Target, a putative zinc ribbon domain-containing protein from Methanococcoides: MDMKEFEGMVFCQSCGMPLGKDEDFGTNADGIKNDEYCLYCYQTGKFTQPDITLEEMIEQTSKAIDKEGVMSLEEAKELSQQNIPKLKRWK

Starting binder, a nanobody (VHH): QVQLQESGGGLVQAGGSLRLSCAASRSLSRLYGMNWYRQPPGMQRELVATIANSDSIDYADSVKGRFTISRDRARNTVYLQMNSLKPEDTGVYYCNAVLAFGSPDNKYEYWGQGTQVTVSS

This is the structural model for those sequences.
Amino acid sequence: MDMKEFEGMVFCQSCGMPLGKDEDFGTNADGIKNDEYCLYCYQTGKFTQPDITLEEMIEQTSKAIDKEGVMSLEEAKELSQQNIPKLKRWK
Amino acid sequence: QVQLQESGGGLVQAGGSLRLSCAASRSLSRLYGMNWYRQPPGMQRELVATIANSDSIDYADSVKGRFTISRDRARNTVYLQMNSLKPEDTGVYYCNAVLAFGSPDNKYEYWGQGTQVTVSS
């Protein structure tokens, strides 16, 4: 039986992190929740790493996934390479 | 790798209570949701309760009002409080974590080994 709640999940358009609760989201300049980016990528209306390249984001995200023990580093790199370029920030 | 460990199963008389725990081996920052499933003897595994990363909760109709799912984020643990147990609640109870990355098409599931719950009449 599938989880019906999956269709309501959004993903950070910079790093791909799933966003569920309000504190996962970044903030606009006025402090209101930003609907597209996570707290790690976007704060007070600005990207926290405005000059990071796509390749650097892929590497950073892959290392974070690996460190969390979700999958191997090789799997994390493949997933990040396939999915991060599709996110709004990088198009 | 992420591992899930269920505990708290056992033998209980009808009308009794049990509390199941599911401990994740580490914090799950890419978590979509945590689930409890059960597999009655000789039957297919069925969803019992869901707690999404947003804290949205849902239950199977057969357990509403008797079972409560909750979460301790600091301990990376999800609980299932089972009250007013019936013989038909007998089965192996499994913890399930669903993680996601990038899009809804990239989901990863992890399962515990299960814990036996037996409700005698």

The site combines target helix residues, including T61, I65, E68, L79 and N83, with loops carrying F6, M9, F11, G16 to K21, and G69 to M71. Structures and outcomes here are unverified predictions from a model, not measurements.

Numbering is sequential along each chain, not by antibody convention. Changed residues are the binder's, and their contact partners are the target's. Each mutant is built on and compared with the reference, the best design so far, initially the starting binder.

## Mutant 1: F101N/G102S

In CDR3, F101 sits among target G16, T61, I65, L79, S80, N83 and I84, while G102 hydrogen-bonds to G16, backbone to backbone. For this variant, predicted binding deteriorates sharply. No reliable pose emerges. Asparagine may suit the largely hydrophobic pocket poorly, though serine could also contribute.

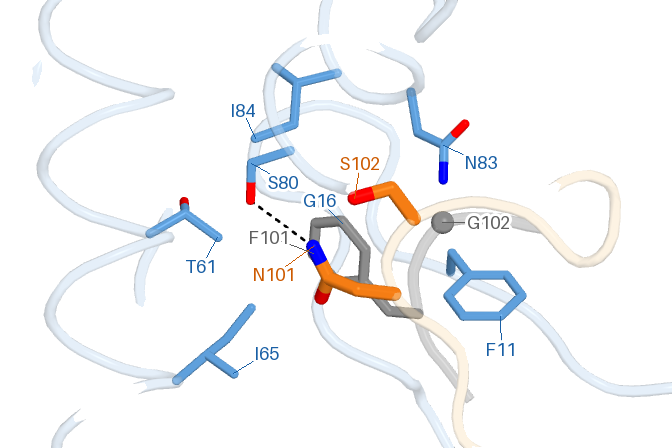
F101N/G102S near target G16, I65 and I84, with old side chains gray, new ones orange and target residues blue. Throughout, dashed lines are the polar contacts of just the one model drawn; a bond that most other predictions lack is treated as absent in the text.

## Mutant 2: S29F/Y32F/N53G

In CDR1, S29 hydrogen-bonds to target E68, and Y32 lies against F6 and M9, bonding to the F6 backbone. N53 in CDR2 grazes G20, K21 and D24. The mutant is expected to associate about as readily as the reference, which stays. The pose shifts: F29 rests on E68 and F32 on V70, while G53 makes little contact. New hydrogen bonds from binder S27 to E68 and binder N35 to E5 may offset those lost.

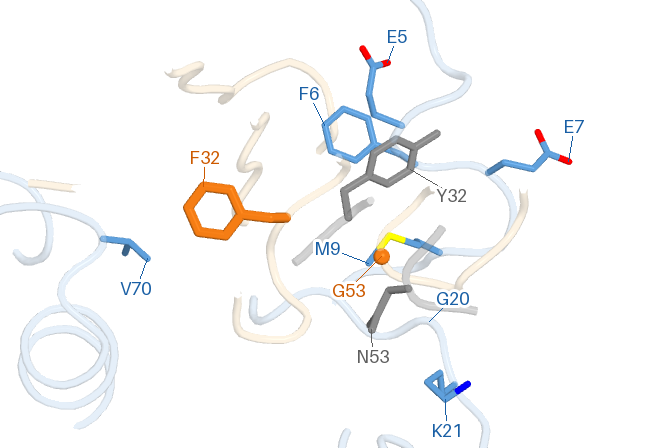
Y32F and N53G with target F6, M9, K21 and V70.

## Mutant 3: R30G/G102N

R30 in CDR1 leans on target P18 and I65 and forms a salt bridge with E68; G102 pairs with G16. Computed against the reference, the outcome is strongly negative for binding. The model cannot place the binder with confidence. Glycine removes both packing and charge at 30, but either change could be responsible.

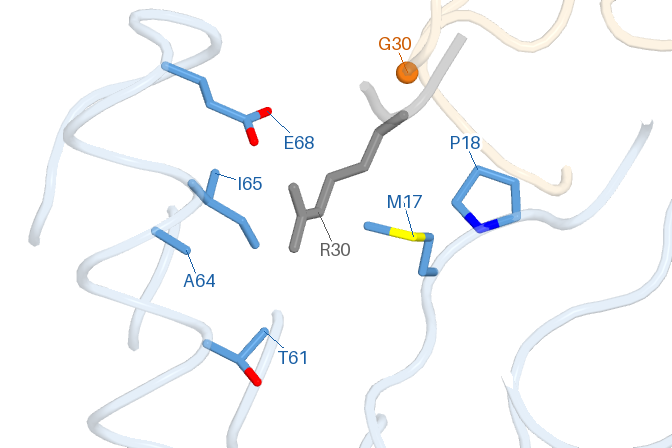
R30G, overlaid on the earlier pose, with target P18, I65 and E68.

## Mutant 4: S29Y/R30E/K107R

S29 and R30 both engage target E68, and K107 in CDR3 touches F6. Predicted verdict: a loss. The pose is uncertain. Glutamate at 30 plausibly repels E68, although its effect is not isolated.

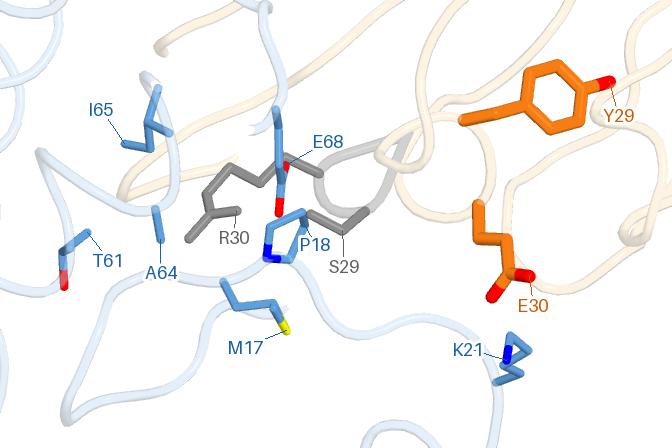
R30E and S29Y, overlaid on the earlier pose, near target P18, I65 and E68.

## Mutant 5: Y32P/G33D/P104R

Y32 covers target F6 and M9, G33 has no steady partner, and P104 in CDR3 rests on F11. Binding probably deteriorates greatly. No dependable pose is found. Losing two rings beside a hydrophobic patch, while adding charges, could explain it.

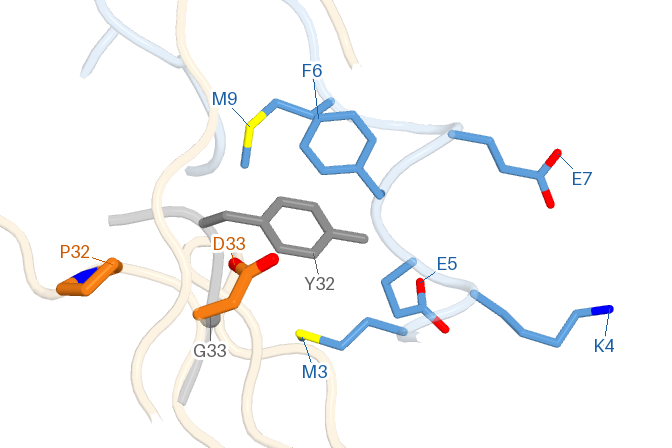
Y32P and G33D, overlaid on the earlier pose, near target E5, F6 and M9.

## Mutant 6: R30D

The arginine touching target P18, I65 and E68 changes alone. This mutant is predicted to associate far less readily than the reference. Again the placement is unreliable. Aspartate likely gives up packing and turns attraction to E68 into repulsion, consistent with the glutamate mutant.

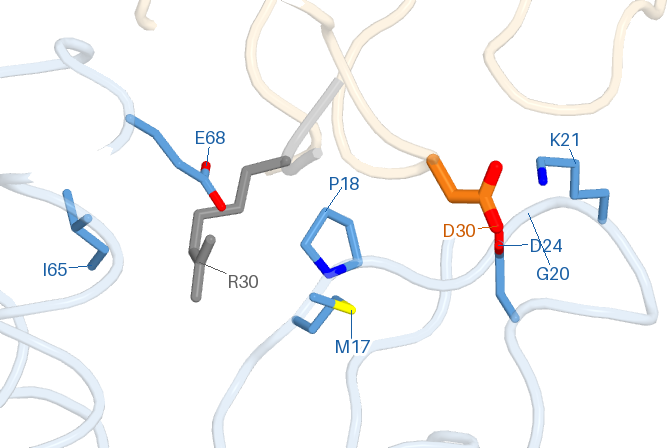
R30D, overlaid on the earlier pose, with target P18, I65 and E68.

## Mutant 7: N35A/G102R

N35 in CDR1 only brushes target M3, and G102 bonds to the G16 backbone. The computed outcome is strongly negative for binding. No clear pose results. Arginine may crowd the contact with G16, but N35A could share the cost.

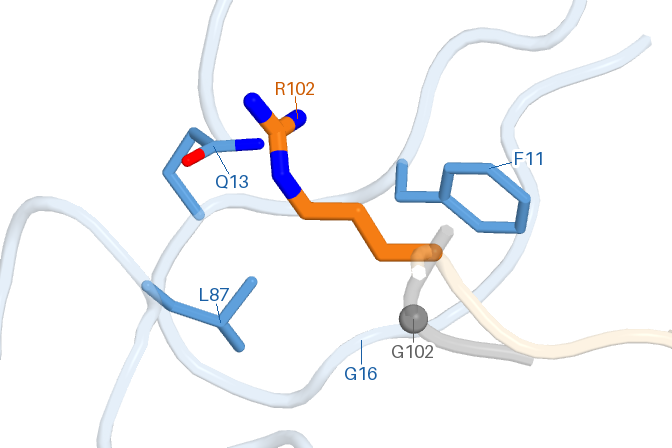
G102R near target F11, G16 and L87.

## Mutant 8: R30I/N53I/F101L

R30 bridges to target E68, N53 skims G20, K21 and D24, and F101 fills the pocket between I65 and I84. Predicted verdict: a gain, and all three changes enter the reference. I30 keeps the packing on P18 and I65 without a salt bridge, and I53 reaches M9. L101 retains most pocket contacts and bonds to N83 through its backbone. Nonpolar side chains seem to suit these surfaces, though none can take the credit alone.

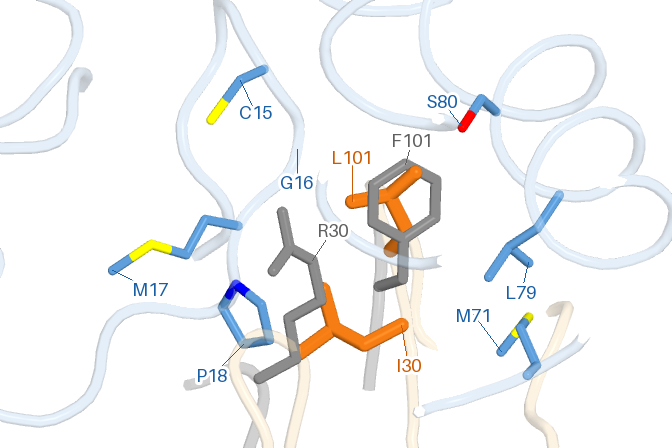
F101L and R30I with target G16, P18, L79 and S80.

## Mutant 9: L99F/Y108R

In CDR3, L99 touches only target V70, while Y108 lies on M71, E75 and L79. Binding probably improves, and both changes are carried forward. F99 spreads across M17, I65, V70, M71 and L79, whereas R108 keeps only M71. The larger ring likely fills a hydrophobic hollow that leucine left partly empty.

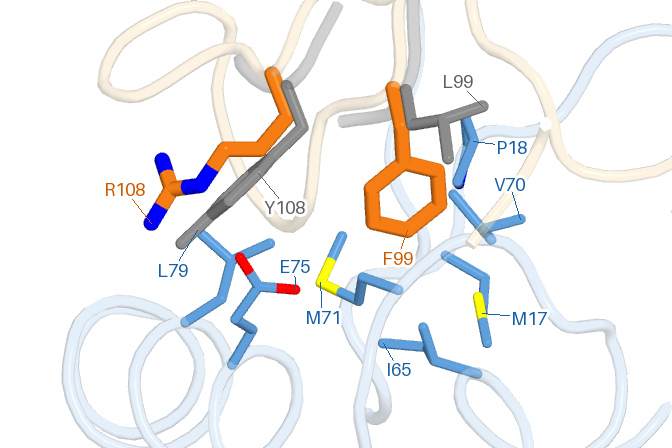
L99F and Y108R with target M17, I65, V70, M71 and L79.

## Mutant 10: R26T

R26 in CDR1 now just rests against target G69. The mutant is expected to associate more readily and becomes the reference. T26 hydrogen-bonds to the E68 backbone, and binder Y110 regains its bond to the V70 backbone. A short polar side chain may fit this edge better.

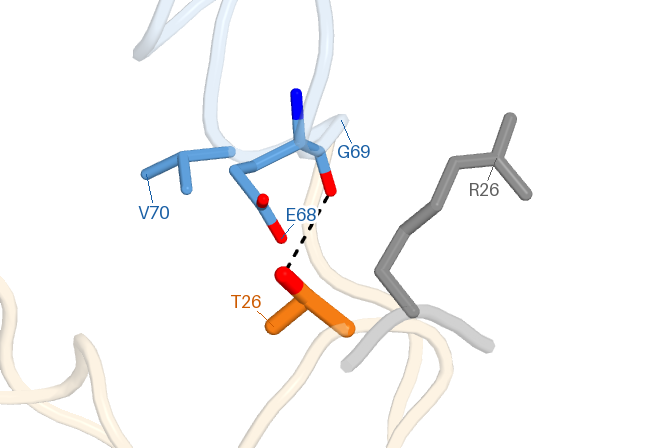
R26T beside target E68, G69 and V70.

## Mutant 11: F99L

F99 contacts target M17, I65, V70, M71 and L79. Computed against the reference, the outcome is heavily negative for binding. Leucine reaches only V70, and binder V2 loses its backbone bond to G69. This isolated reversal suggests that the ring's reach matters, and F99 stays.

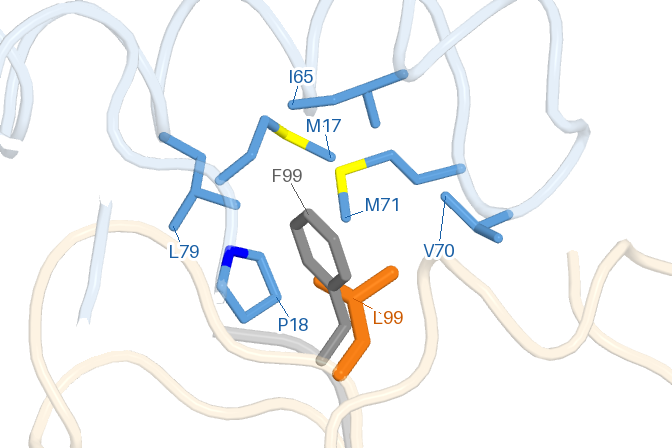
F99L among target M17, I65, V70, M71 and L79.

## Mutant 12: G33L/I57T

G33 is in faint contact with target F6, and I57 in CDR2 has no steady partner. Predicted verdict: a large loss. Neither new residue holds a target contact, and binder I30 leaves V70. The contacts do not explain a drop this large.

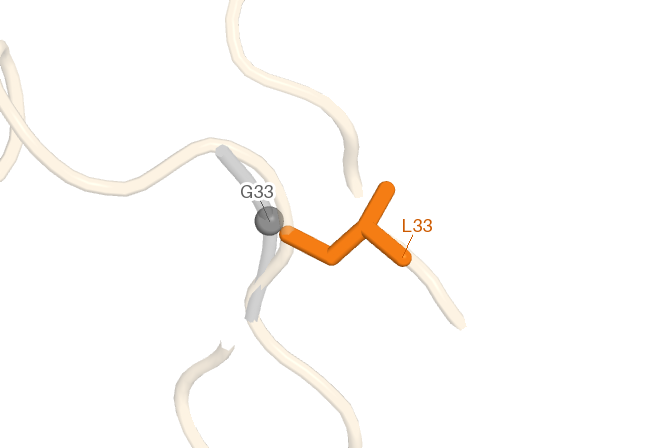
G33L, with the old binder overlaid on the new pose and no target residue near enough to draw.

## Mutant 13: G33F

G33, at the edge of target F6, changes alone. Binding probably persists about unchanged, so the reference stands. F33 settles on E5, F6 and M9, but binder Y32 loses F11, I53 loses M9 and F99 loses M17. Bulk can evidently fit here, yet seems only to trade contacts.

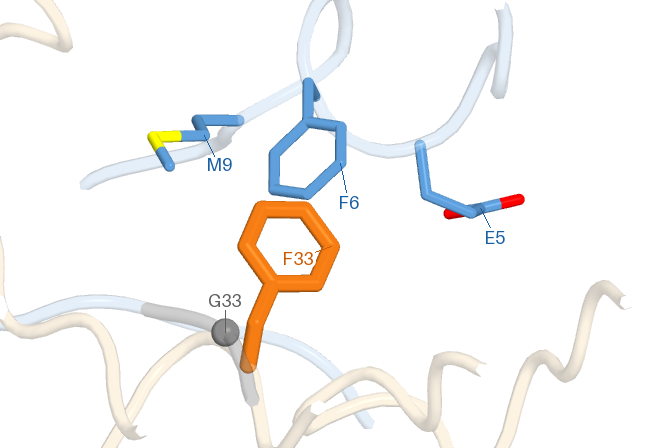
F33 from the G33F change against target E5, F6 and M9.

## Mutant 14: G33N/L101S

G33 grazes target F6, while L101 packs into the pocket lined by M17, T61, I65, L79 and I84. The mutant is predicted to associate much less readily than the reference. N33 makes little contact. S101 bonds to the G16 backbone and keeps its own backbone bond to N83, but the packing is gone. An emptied pocket is the likely cause, though G33N is not tested separately.

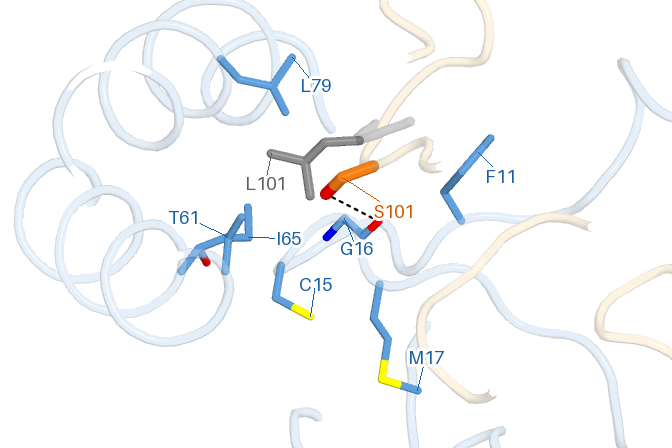
L101S with target G16, M17, T61, I65 and L79.

## Mutant 15: T50L/I53N/N106L

In CDR2, T50 touches target F6, and I53 covers M9, P18, L19 and G20. N106 in CDR3 skims L79, Q82 and N83. The computed outcome is roughly flat for binding, and nothing is adopted. L50 adds M3 and L106 packs against L79 and Q82, while N53 keeps only M9. Gains and losses may cancel.

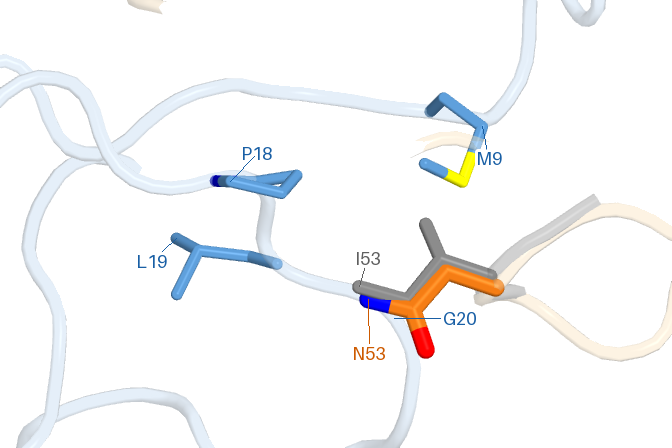
I53N beside target M9, P18, L19 and G20.

## Mutant 16: G102N

G102 pairs its backbone with target G16. Predicted verdict: a loss. N102 keeps that bond, adds one to the N83 backbone, and touches N83 and L87. However, binder L101 loses T61 and its own bond to N83. A side chain at 102 seems to unseat its neighbour.

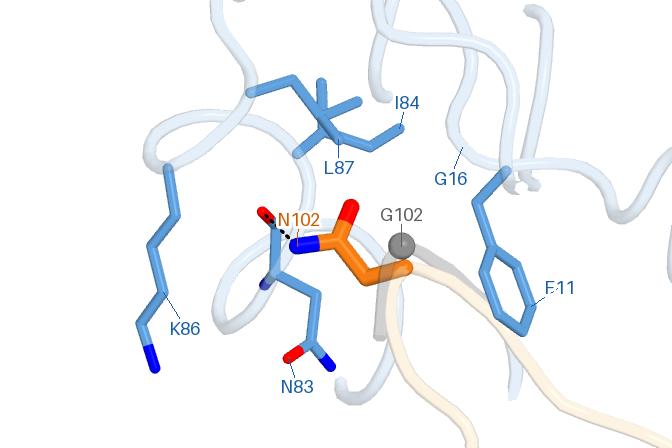
G102N near target G16, N83 and L87.

## Mutant 17: F99L/G102A/N106D

F99 spans the hollow around target I65 and M71, G102 bonds to G16, and N106 lightly touches L79, Q82 and N83. Binding probably deteriorates severely. L99 retreats to V70. A102 keeps G16 and meets N83 and L87, while D106 touches L79 and bonds to N83. Binder L101 again loses its N83 bond. F99L alone is costly enough that it could account for the result.

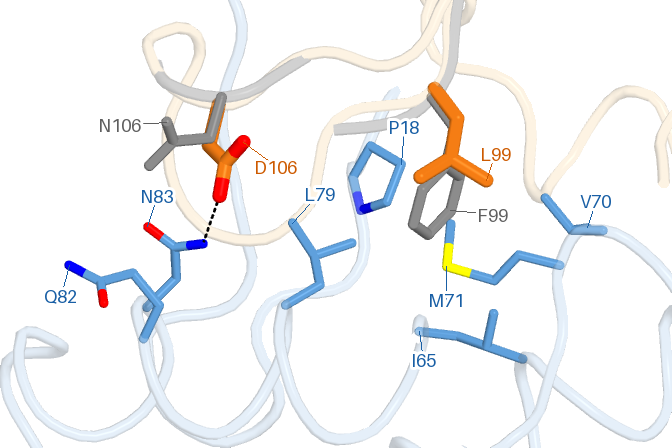
F99L and N106D with target I65, V70, L79 and N83.

## The resulting design

Mutant 10 is the best overall, carrying R26T/R30I/N53I/L99F/F101L/Y108R. Its modelled interface is confident, and its predicted binding is far better than the start's.

Its sequence: QVQLQESGGGLVQAGGSLRLSCAASTSLSILYGMNWYRQPPGMQRELVATIAISDSIDYADSVKGRFTISRDRARNTVYLQMNSLKPEDTGVYYCNAVFALGSPDNKREYWGQGTQVTVSS

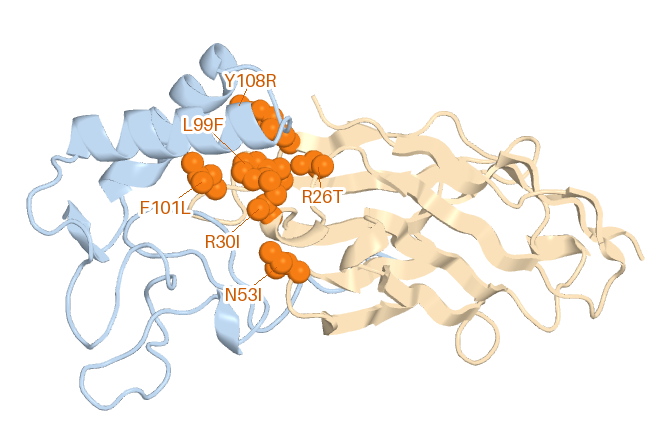
The final complex, with the target pale blue, the binder pale orange and changed side chains as orange spheres.

## What this target wants

The predictions favor a hydrophobic CDR3 core: phenylalanine at 99 across target M17, I65, V70, M71 and L79, and leucine at 101 in the pocket by T61, S80 and I84. They favor glycine at 102, paired with target G16; every mutant replacing it fares worse.

Around this core, they favor threonine at 26 by the target E68 backbone and isoleucines at 30 and 53, although those two arrive in combination and 53 appears less demanding. Binder Y32, A100 and P104 cover the target's F6/M9/F11 patch, while binder V2 and Y110 hold the G69/V70 backbone.

The predictions argue against acidic residues at 30, shrinking 99 to leucine and, less directly, small polar residues at 101. Extra contacts at 33, 50 or 106 bring no predicted gain in these mutants, so a new contact is best weighed against those it displaces.